A helical glutamate, flanked by another glutamate and a tyrosine, marks this site on bacterial Virulence-associated protein I. The binder is an antibody Fv. All structures and shifts in binding here are computed, not measured.

Target: MSIPAGKNEMPAIHPGEILREEYLKPMGLSAHALAKALHVSPSRINEIVREQRGITADTALRLVRYFGGDAQSWLNMQTAYDLKMAEQDKQSINIIIPLSTDARNVEL

Starting binder: VH: QVQLVQSGAEVKKPGSSVKVSCKASGGISRRQRIHWVRQAPGQGLEYLGYIGPYFGLFNYNEKFKGRVTITADKSTSTAYMELSSLRSEDTAVYYCARGETGKNAIGIDYWGQGTMVTVSS VL: DVVMTQSPLSLPVTLGQPASISCRSSQSLLRSGGLNLLYWFQQRPGQSPRRLIYKASERYSGVPDRFSGSGSGTDFTLKISRVEAEDVGVYYCMQTRTPIYTFGQGTKLEIK

Backbone model:
Amino acid sequence: MSIPAGKNEMPAIHPGEILREEYLKPMGLSAHALAKALHVSPSRINEIVREQRGITADTALRLVRYFGGDAQSWLNMQTAYDLKMAEQDKQSINIIIPLSTDARNVEL
Amino acid sequence: QVQLVQSGAEVKKPGSSVKVSCKASGGISRRQRIHWVRQAPGQGLEYLGYIGPYFGLFNYNEKFKGRVTITADKSTSTAYMELSSLRSEDTAVYYCARGETGKNAIGIDYWGQGTMVTVSS
Amino acid sequence: DVVMTQSPLSLPVTLGQPASISCRSSQSLLRSGGLNLLYWFQQRPGQSPRRLIYKASERYSGVPDRFSGSGSGTDFTLKISRVEAEDVGVYYCMQTRTPIYTFGQGTKLEIK
């Protein structure tokens, strides 16, 4: 399914939504039970599934050890989310003049 | 709306590898998964694994770990399944199929036409 | 692994009569909210599998209403109220409770 026309943006997907909706819920696995299995604090997993905390390399490696798959894929998803969120607040970025159009820094 | 078109039949020798492609004509969304399932002649369905083509999340059936690699190219809406160290018992029709992640629990909803892979001396 | 067991494996049926196919899972497929992660597929001779039922009892769009699914937890049933000639083929159940899906062995439906 493609992104709806006229919005010109993609929905942000937090990795915590995927962990919650595609792993925990289908398997009947609580965030607390997962935290125990991964040997991490319950607060880490709870915050991830509530989309309040991102997935680090450490968490990605533990997820892959437990569920299989590839850690880079989890981190790619996190990176895409972070970029999407940062793009929604671009005030500090928009003041940067692209080098291709910046006449101020051309030296002889 | 989605159609899955797979690459053509292959004849392979034992010990070689095969790579089957699966192009999704309806494009790729962030929630889509491409599943790979095989069926040996006269046998039932056997699940190989999946990939989420947009983000690249994947998982493999442990039976095939070390021999199966599932990849995707988001720019061409194409998923790939490669099986190495082929044996005669790998002779099967290989299907790609589409599913959607998230709250709808839709499972697998569309199947490709299948790709016959024959492994013989 | 979640093992899916179908019965019967072969089902000869008289045209126009009902058919019933059983599927059992080694673990409960029921998740919170009353949702059963059980799916049914039909494979006609020489064709790819096609979707029939999702969430144990919901028909996909385009599936005739003579097909119905029921059951919960570990025991599920697919019923065909009146078998037609085009219903010949193999029927598979599948679970999605785990990241790696598993299928039943298949039930071959034939007209006797």

Numbering is sequential along each chain. Binder residues are labelled VH or VL, and unlabelled ones, such as that glutamate, E22, are the target's. Each variant builds on the running best, initially the starting binder.

## Variant 1

What would you expect from changing VH Y to F at position 54 and VL T to K at position 98?

Result: Weaker binding is expected, so neither change is kept. Neither original residue has a steady target contact, and the variant cannot be placed reliably, leaving the loss unexplained.

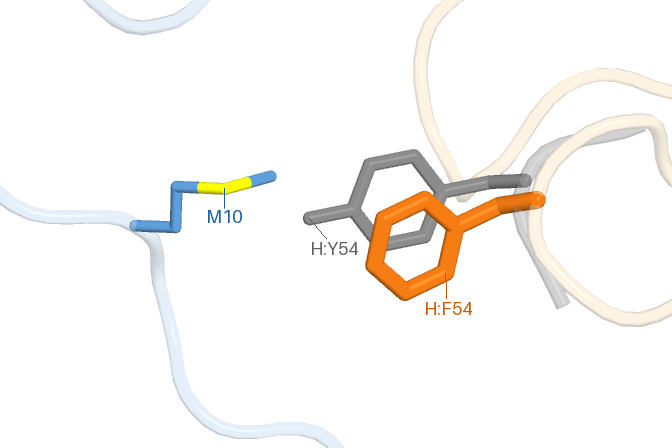
VH Y to F at position 54, overlaid on the earlier pose near M10, with the old side chain gray, the new orange and the target blue. In every panel, a dashed line is a polar contact in that particular model; the discussion ignores those that don't recur across predictions.

## Variant 2

What's the binding verdict on VH Y to I at position 50 with VL R to V at position 97?

Result: Unfavorable, with weaker predicted binding; both are dropped. VH Y50 hydrogen-bonds to Y23, and VL R97 to the M27 backbone. Neither new side chain can form such bonds, a plausible cost, though the new pose is uncertain.

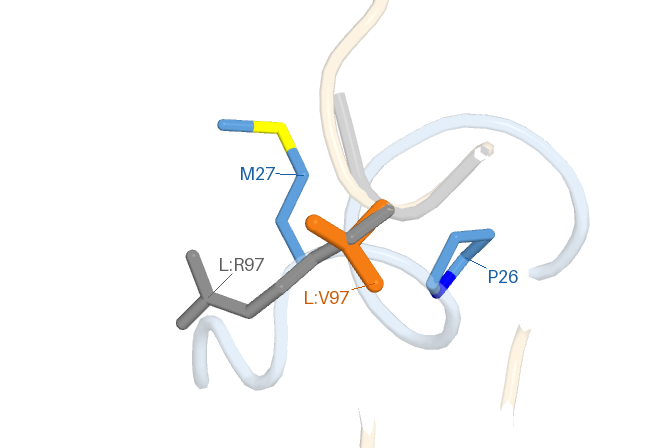
VL R to V at position 97, overlaid on the earlier pose near P26 and M27.

## Variant 3

Would one anticipate poorer predicted binding with VH R to E at position 33 and VL T to I at position 96?

Result: Yes, weaker binding is predicted, and the running best stands. VH R33 forms a salt bridge with E22, while VL T96 grazes P26. No dependable pose emerges, but a glutamate facing E22 would probably repel it.

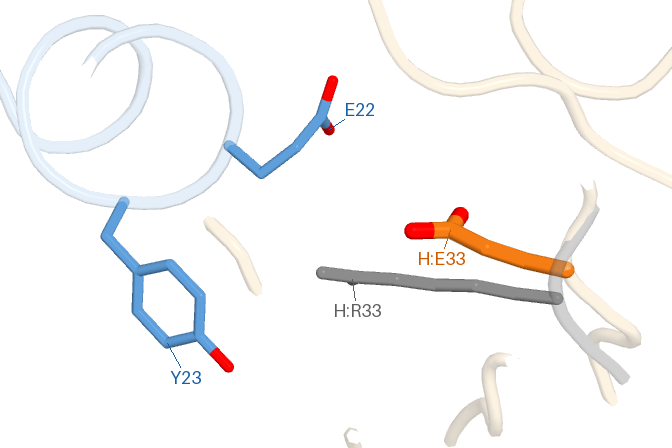
VH R to E at position 33, with E22 and Y23.

## Variant 4

How would you summarise the consequence of VH R to T at position 33 and VH N to H at position 59?

Result: Reduced predicted binding, so both are discarded. Threonine lacks the charge that pairs with E22, and histidine may disturb the hydrogen bond from VH N59 to the F67 backbone. The pose is unresolved, and either could be responsible.

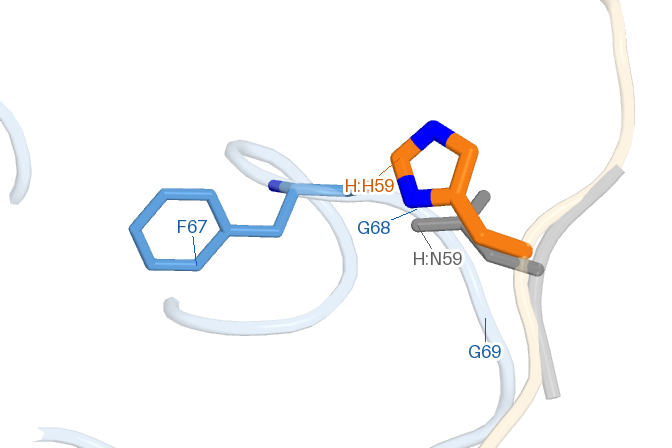
VH N to H at position 59, overlaid on the earlier pose near F67, G68 and G69.

## Variant 5

Does VH F to Q at position 58, with VL T to V at position 96, reduce predicted affinity?

Result: No, predicted affinity seems steady; the running best stays. VH F58 rests against G69 and D70, which glutamine only brushes, and the faint contact of VL position 96 moves from P26 to M27. The pose shifts, and new salt bridges to E17 and E21 may offset lost hydrogen bonds to E22 and M27.

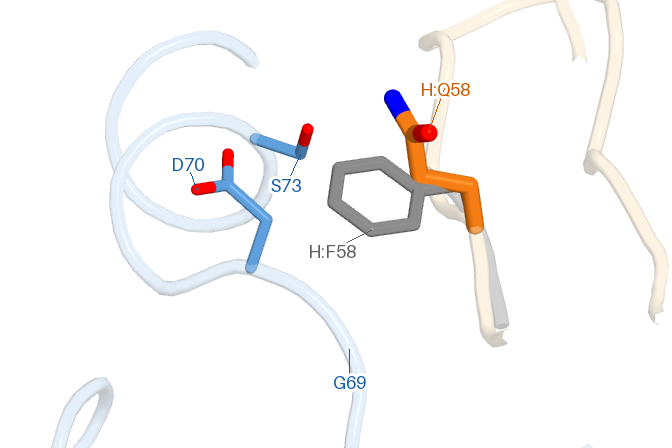
VH F to Q at position 58, with G69, D70 and S73.

## Variant 6

What would you expect from VH R to K at position 33 and VH G to M at position 52?

Result: Stronger binding is expected, making this the running best. Lysine preserves the E22 salt bridge, and methionine reaches M77 where glycine has no steady contact. VH T101 also meets I18, although VH G102 loses its bond to E22. Added nonpolar contact may explain the gain, but neither change is tested alone.

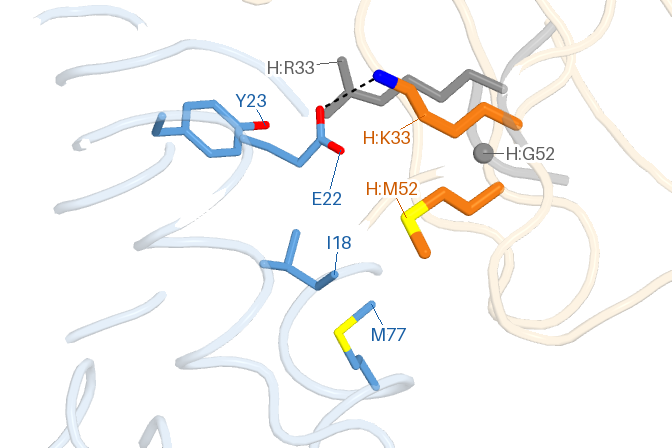
VH R to K at position 33 and G to M at position 52, with I18, E22, Y23 and M77.

## Variant 7

What's the verdict on VH L to Y at position 57, VH N to D at position 59 and VL R to L at position 97?

Result: Unfavorable, with much weaker predicted binding; none is kept. VH L57 nestles against S73, W74 and M77, where tyrosine may be too bulky. Aspartate and leucine side chains cannot donate hydrogen bonds, which threatens those to the F67, G69 and M27 backbones. Without a trustworthy pose, these remain inferences.

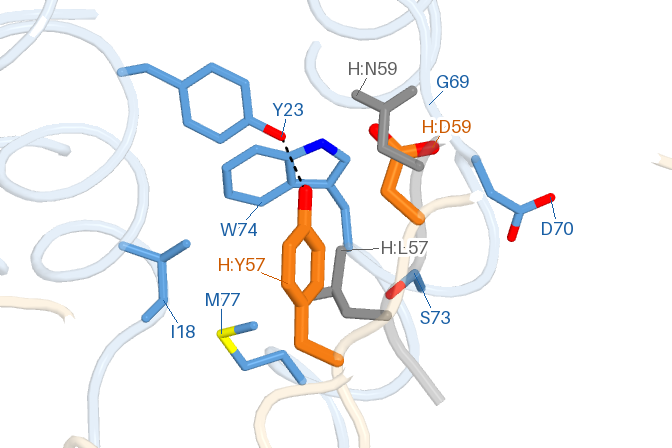
VH L to Y at position 57 and N to D at position 59, with residues including G69, D70, S73, W74 and M77.

## Variant 8

Would one anticipate poorer predicted binding with VH K to F at position 103 and VL R to W at position 31?

Result: Yes, far weaker binding is predicted, and both are dropped. VH K103 lies against E21 and bonds to E17 through its backbone, despite the like charge of R20 nearby. VL R31 skims K25. Large aromatics may suit these charged surroundings poorly, though the variant has no reliable placement.

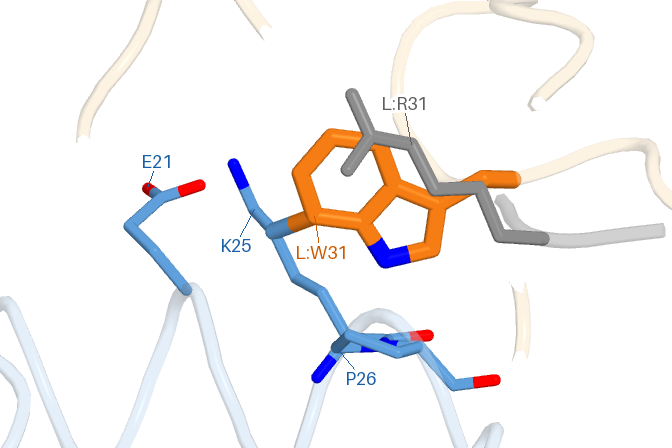
VL R to W at position 31, with E21, K25 and P26.

## Variant 9

Does VH L to M at position 57, with VL R to V at position 97, reduce predicted affinity?

Result: No, predicted affinity seems to increase, and both carry forward. Flexible methionine keeps leucine's contacts with S73, W74 and M77, perhaps fitting them more easily. Valine gives up the M27 backbone bond and only grazes P26 and M27. Its acceptance here suggests that losing VH Y50 is the problem in variant 2.

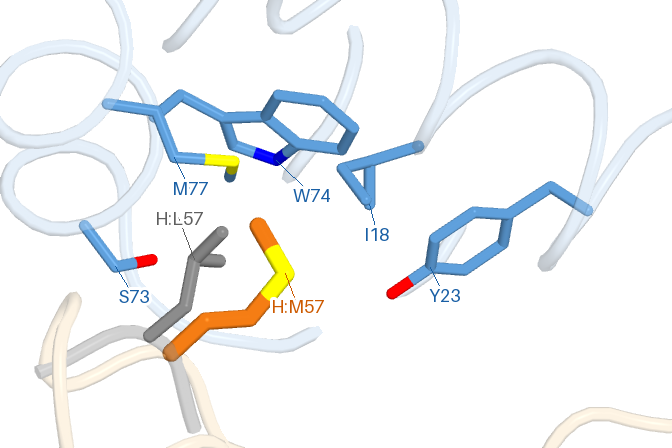
VH L to M at position 57, with I18, Y23, S73, W74 and M77.

## Variant 10

What would you expect from VH M to S at position 52 and VL R to N at position 31?

Result: Much weaker binding is expected; the running best stands. VH M52 now just brushes I18, and serine has no steady contact. VL R31 bonds to the P26 backbone and lies against P26 and G28, whereas asparagine keeps only the P26 packing. VH K33 and VH T101 also stop packing against E22. Shorter side chains may loosen the fit, despite some new contacts elsewhere.

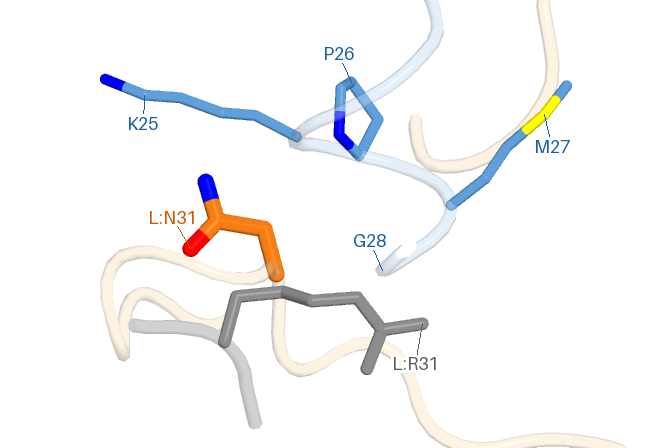
VL R to N at position 31, with K25, P26, M27 and G28.

## Variant 11

What's the verdict on three VH changes: K to R at position 33, F to Y at position 55 and A to T at position 105?

Result: Favorable, with stronger predicted binding; all carry forward. Arginine keeps the E22 salt bridge and adds a bond to its backbone. Tyrosine retains I13 and M77 while reaching I18 and E22, and threonine gains a light touch on P26. The pose shifts, pairing VH R30 with E17 and VH R31 with E21, and no single change can take the credit.

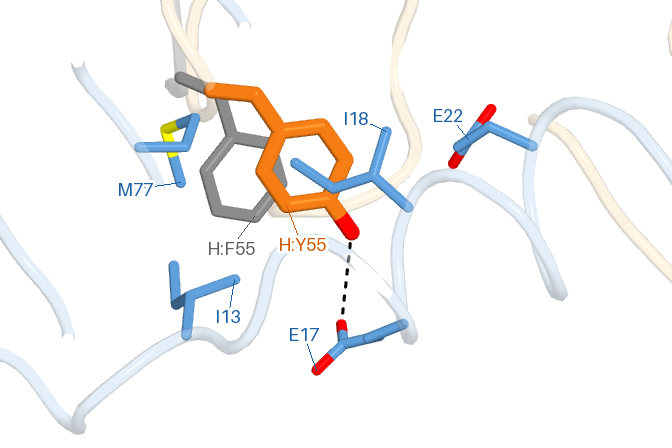
VH F to Y at position 55, with the old binder overlaid on the new pose near I13, E17, I18, E22 and M77.

## Variant 12

Would one anticipate poorer predicted binding with VH N to I at position 59 and VL T to Q at position 98?

Result: Yes, far weaker binding is predicted, so neither stays. Isoleucine still touches G68 but loses asparagine's hydrogen bonds to the F67 and G69 backbones. VL position 98 grazes M27 either way, making those lost bonds the likelier cause.

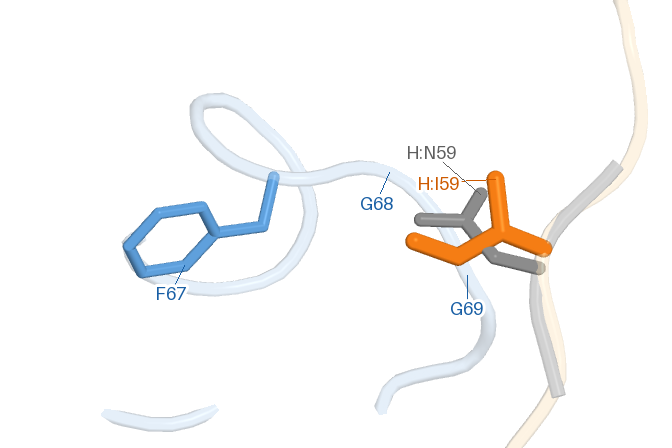
VH N to I at position 59, with F67, G68 and G69.

## Variant 13

How would you summarise the consequence of VH G to S at position 107 and VL Y to F at position 101?

Result: Enhanced predicted binding, and both are kept. Neither position steadily contacts the target before or after. However, VH N104 and VH T105 gain backbone-to-backbone hydrogen bonds with K25 and P26, respectively, suggesting an indirect adjustment of the third VH binding loop.

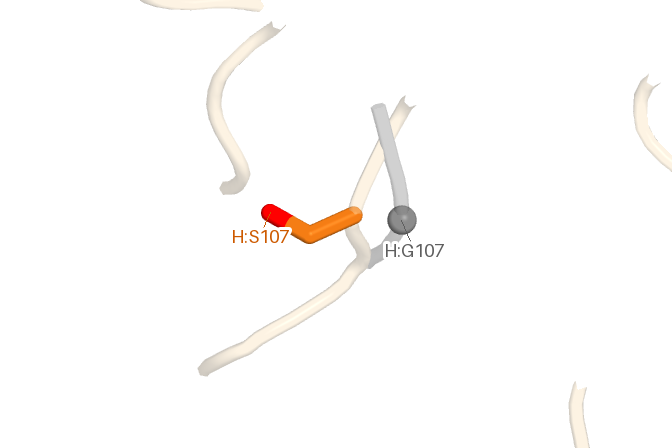
VH G to S at position 107, with no target residue close enough to draw.

## Variant 14

Does VH K to D at position 103, with VL P to F at position 99, reduce predicted affinity?

Result: No, predicted affinity seems steady, and neither is adopted. VH position 103 skims K25 with either charge. Phenylalanine adds Y23 to proline's contacts with M27 and F67, but VH R31 and VH R33 lose salt bridges to E17 and E22, respectively, perhaps cancelling the gain.

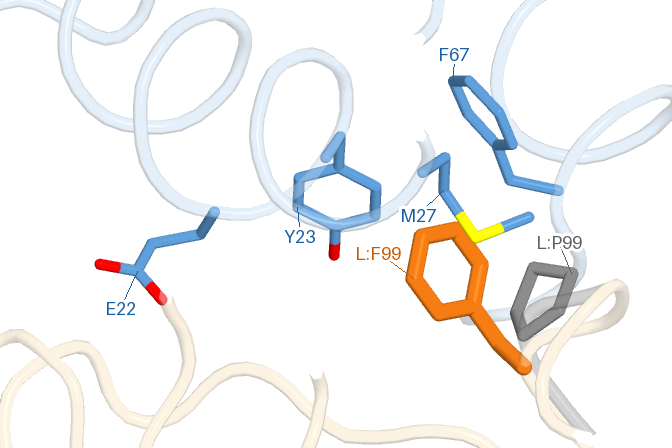
VL P to F at position 99, with E22, Y23, M27 and F67.

## What the target favors

The overall best is variant 13, predicted to bind far better than the start.

Final binder: VH: QVQLVQSGAEVKKPGSSVKVSCKASGGISRRQRIHWVRQAPGQGLEYLGYIMPYYGMFNYNEKFKGRVTITADKSTSTAYMELSSLRSEDTAVYYCARGETGKNTISIDYWGQGTMVTVSS VL: DVVMTQSPLSLPVTLGQPASISCRSSQSLLRSGGLNLLYWFQQRPGQSPRRLIYKASERYSGVPDRFSGSGSGTDFTLKISRVEAEDVGVYYCMQTVTPIFTFGQGTKLEIK

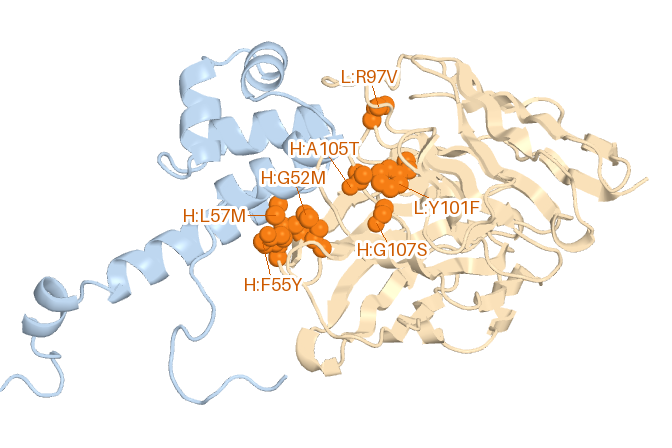
The final complex, with the target pale blue, the binder pale orange and side chains that differ from the start as orange spheres.

The predictions favor positive charge facing the acidic helix: arginines at VH positions 30 and 31, and arginine or lysine at VH position 33 for E22. They also favor hydrogen bonding from VH N59 to the F67 and G69 backbones, and probably from VH Y50 to Y23.

Around these, the best model uses flexible methionines at VH positions 52 and 57, against Y23 and W74 respectively, and VH Y55 to cover I13 and I18 while bonding to E17. The stretch from K25 to G28 is held by the long side chain of VL R31 and the backbones of VH N104 and VH T105.

The predictions argue against acidic or neutral residues at VH position 33 and against replacing VH N59, VH Y50 or VL R31. Because every variant combines changes, each preference remains an inference.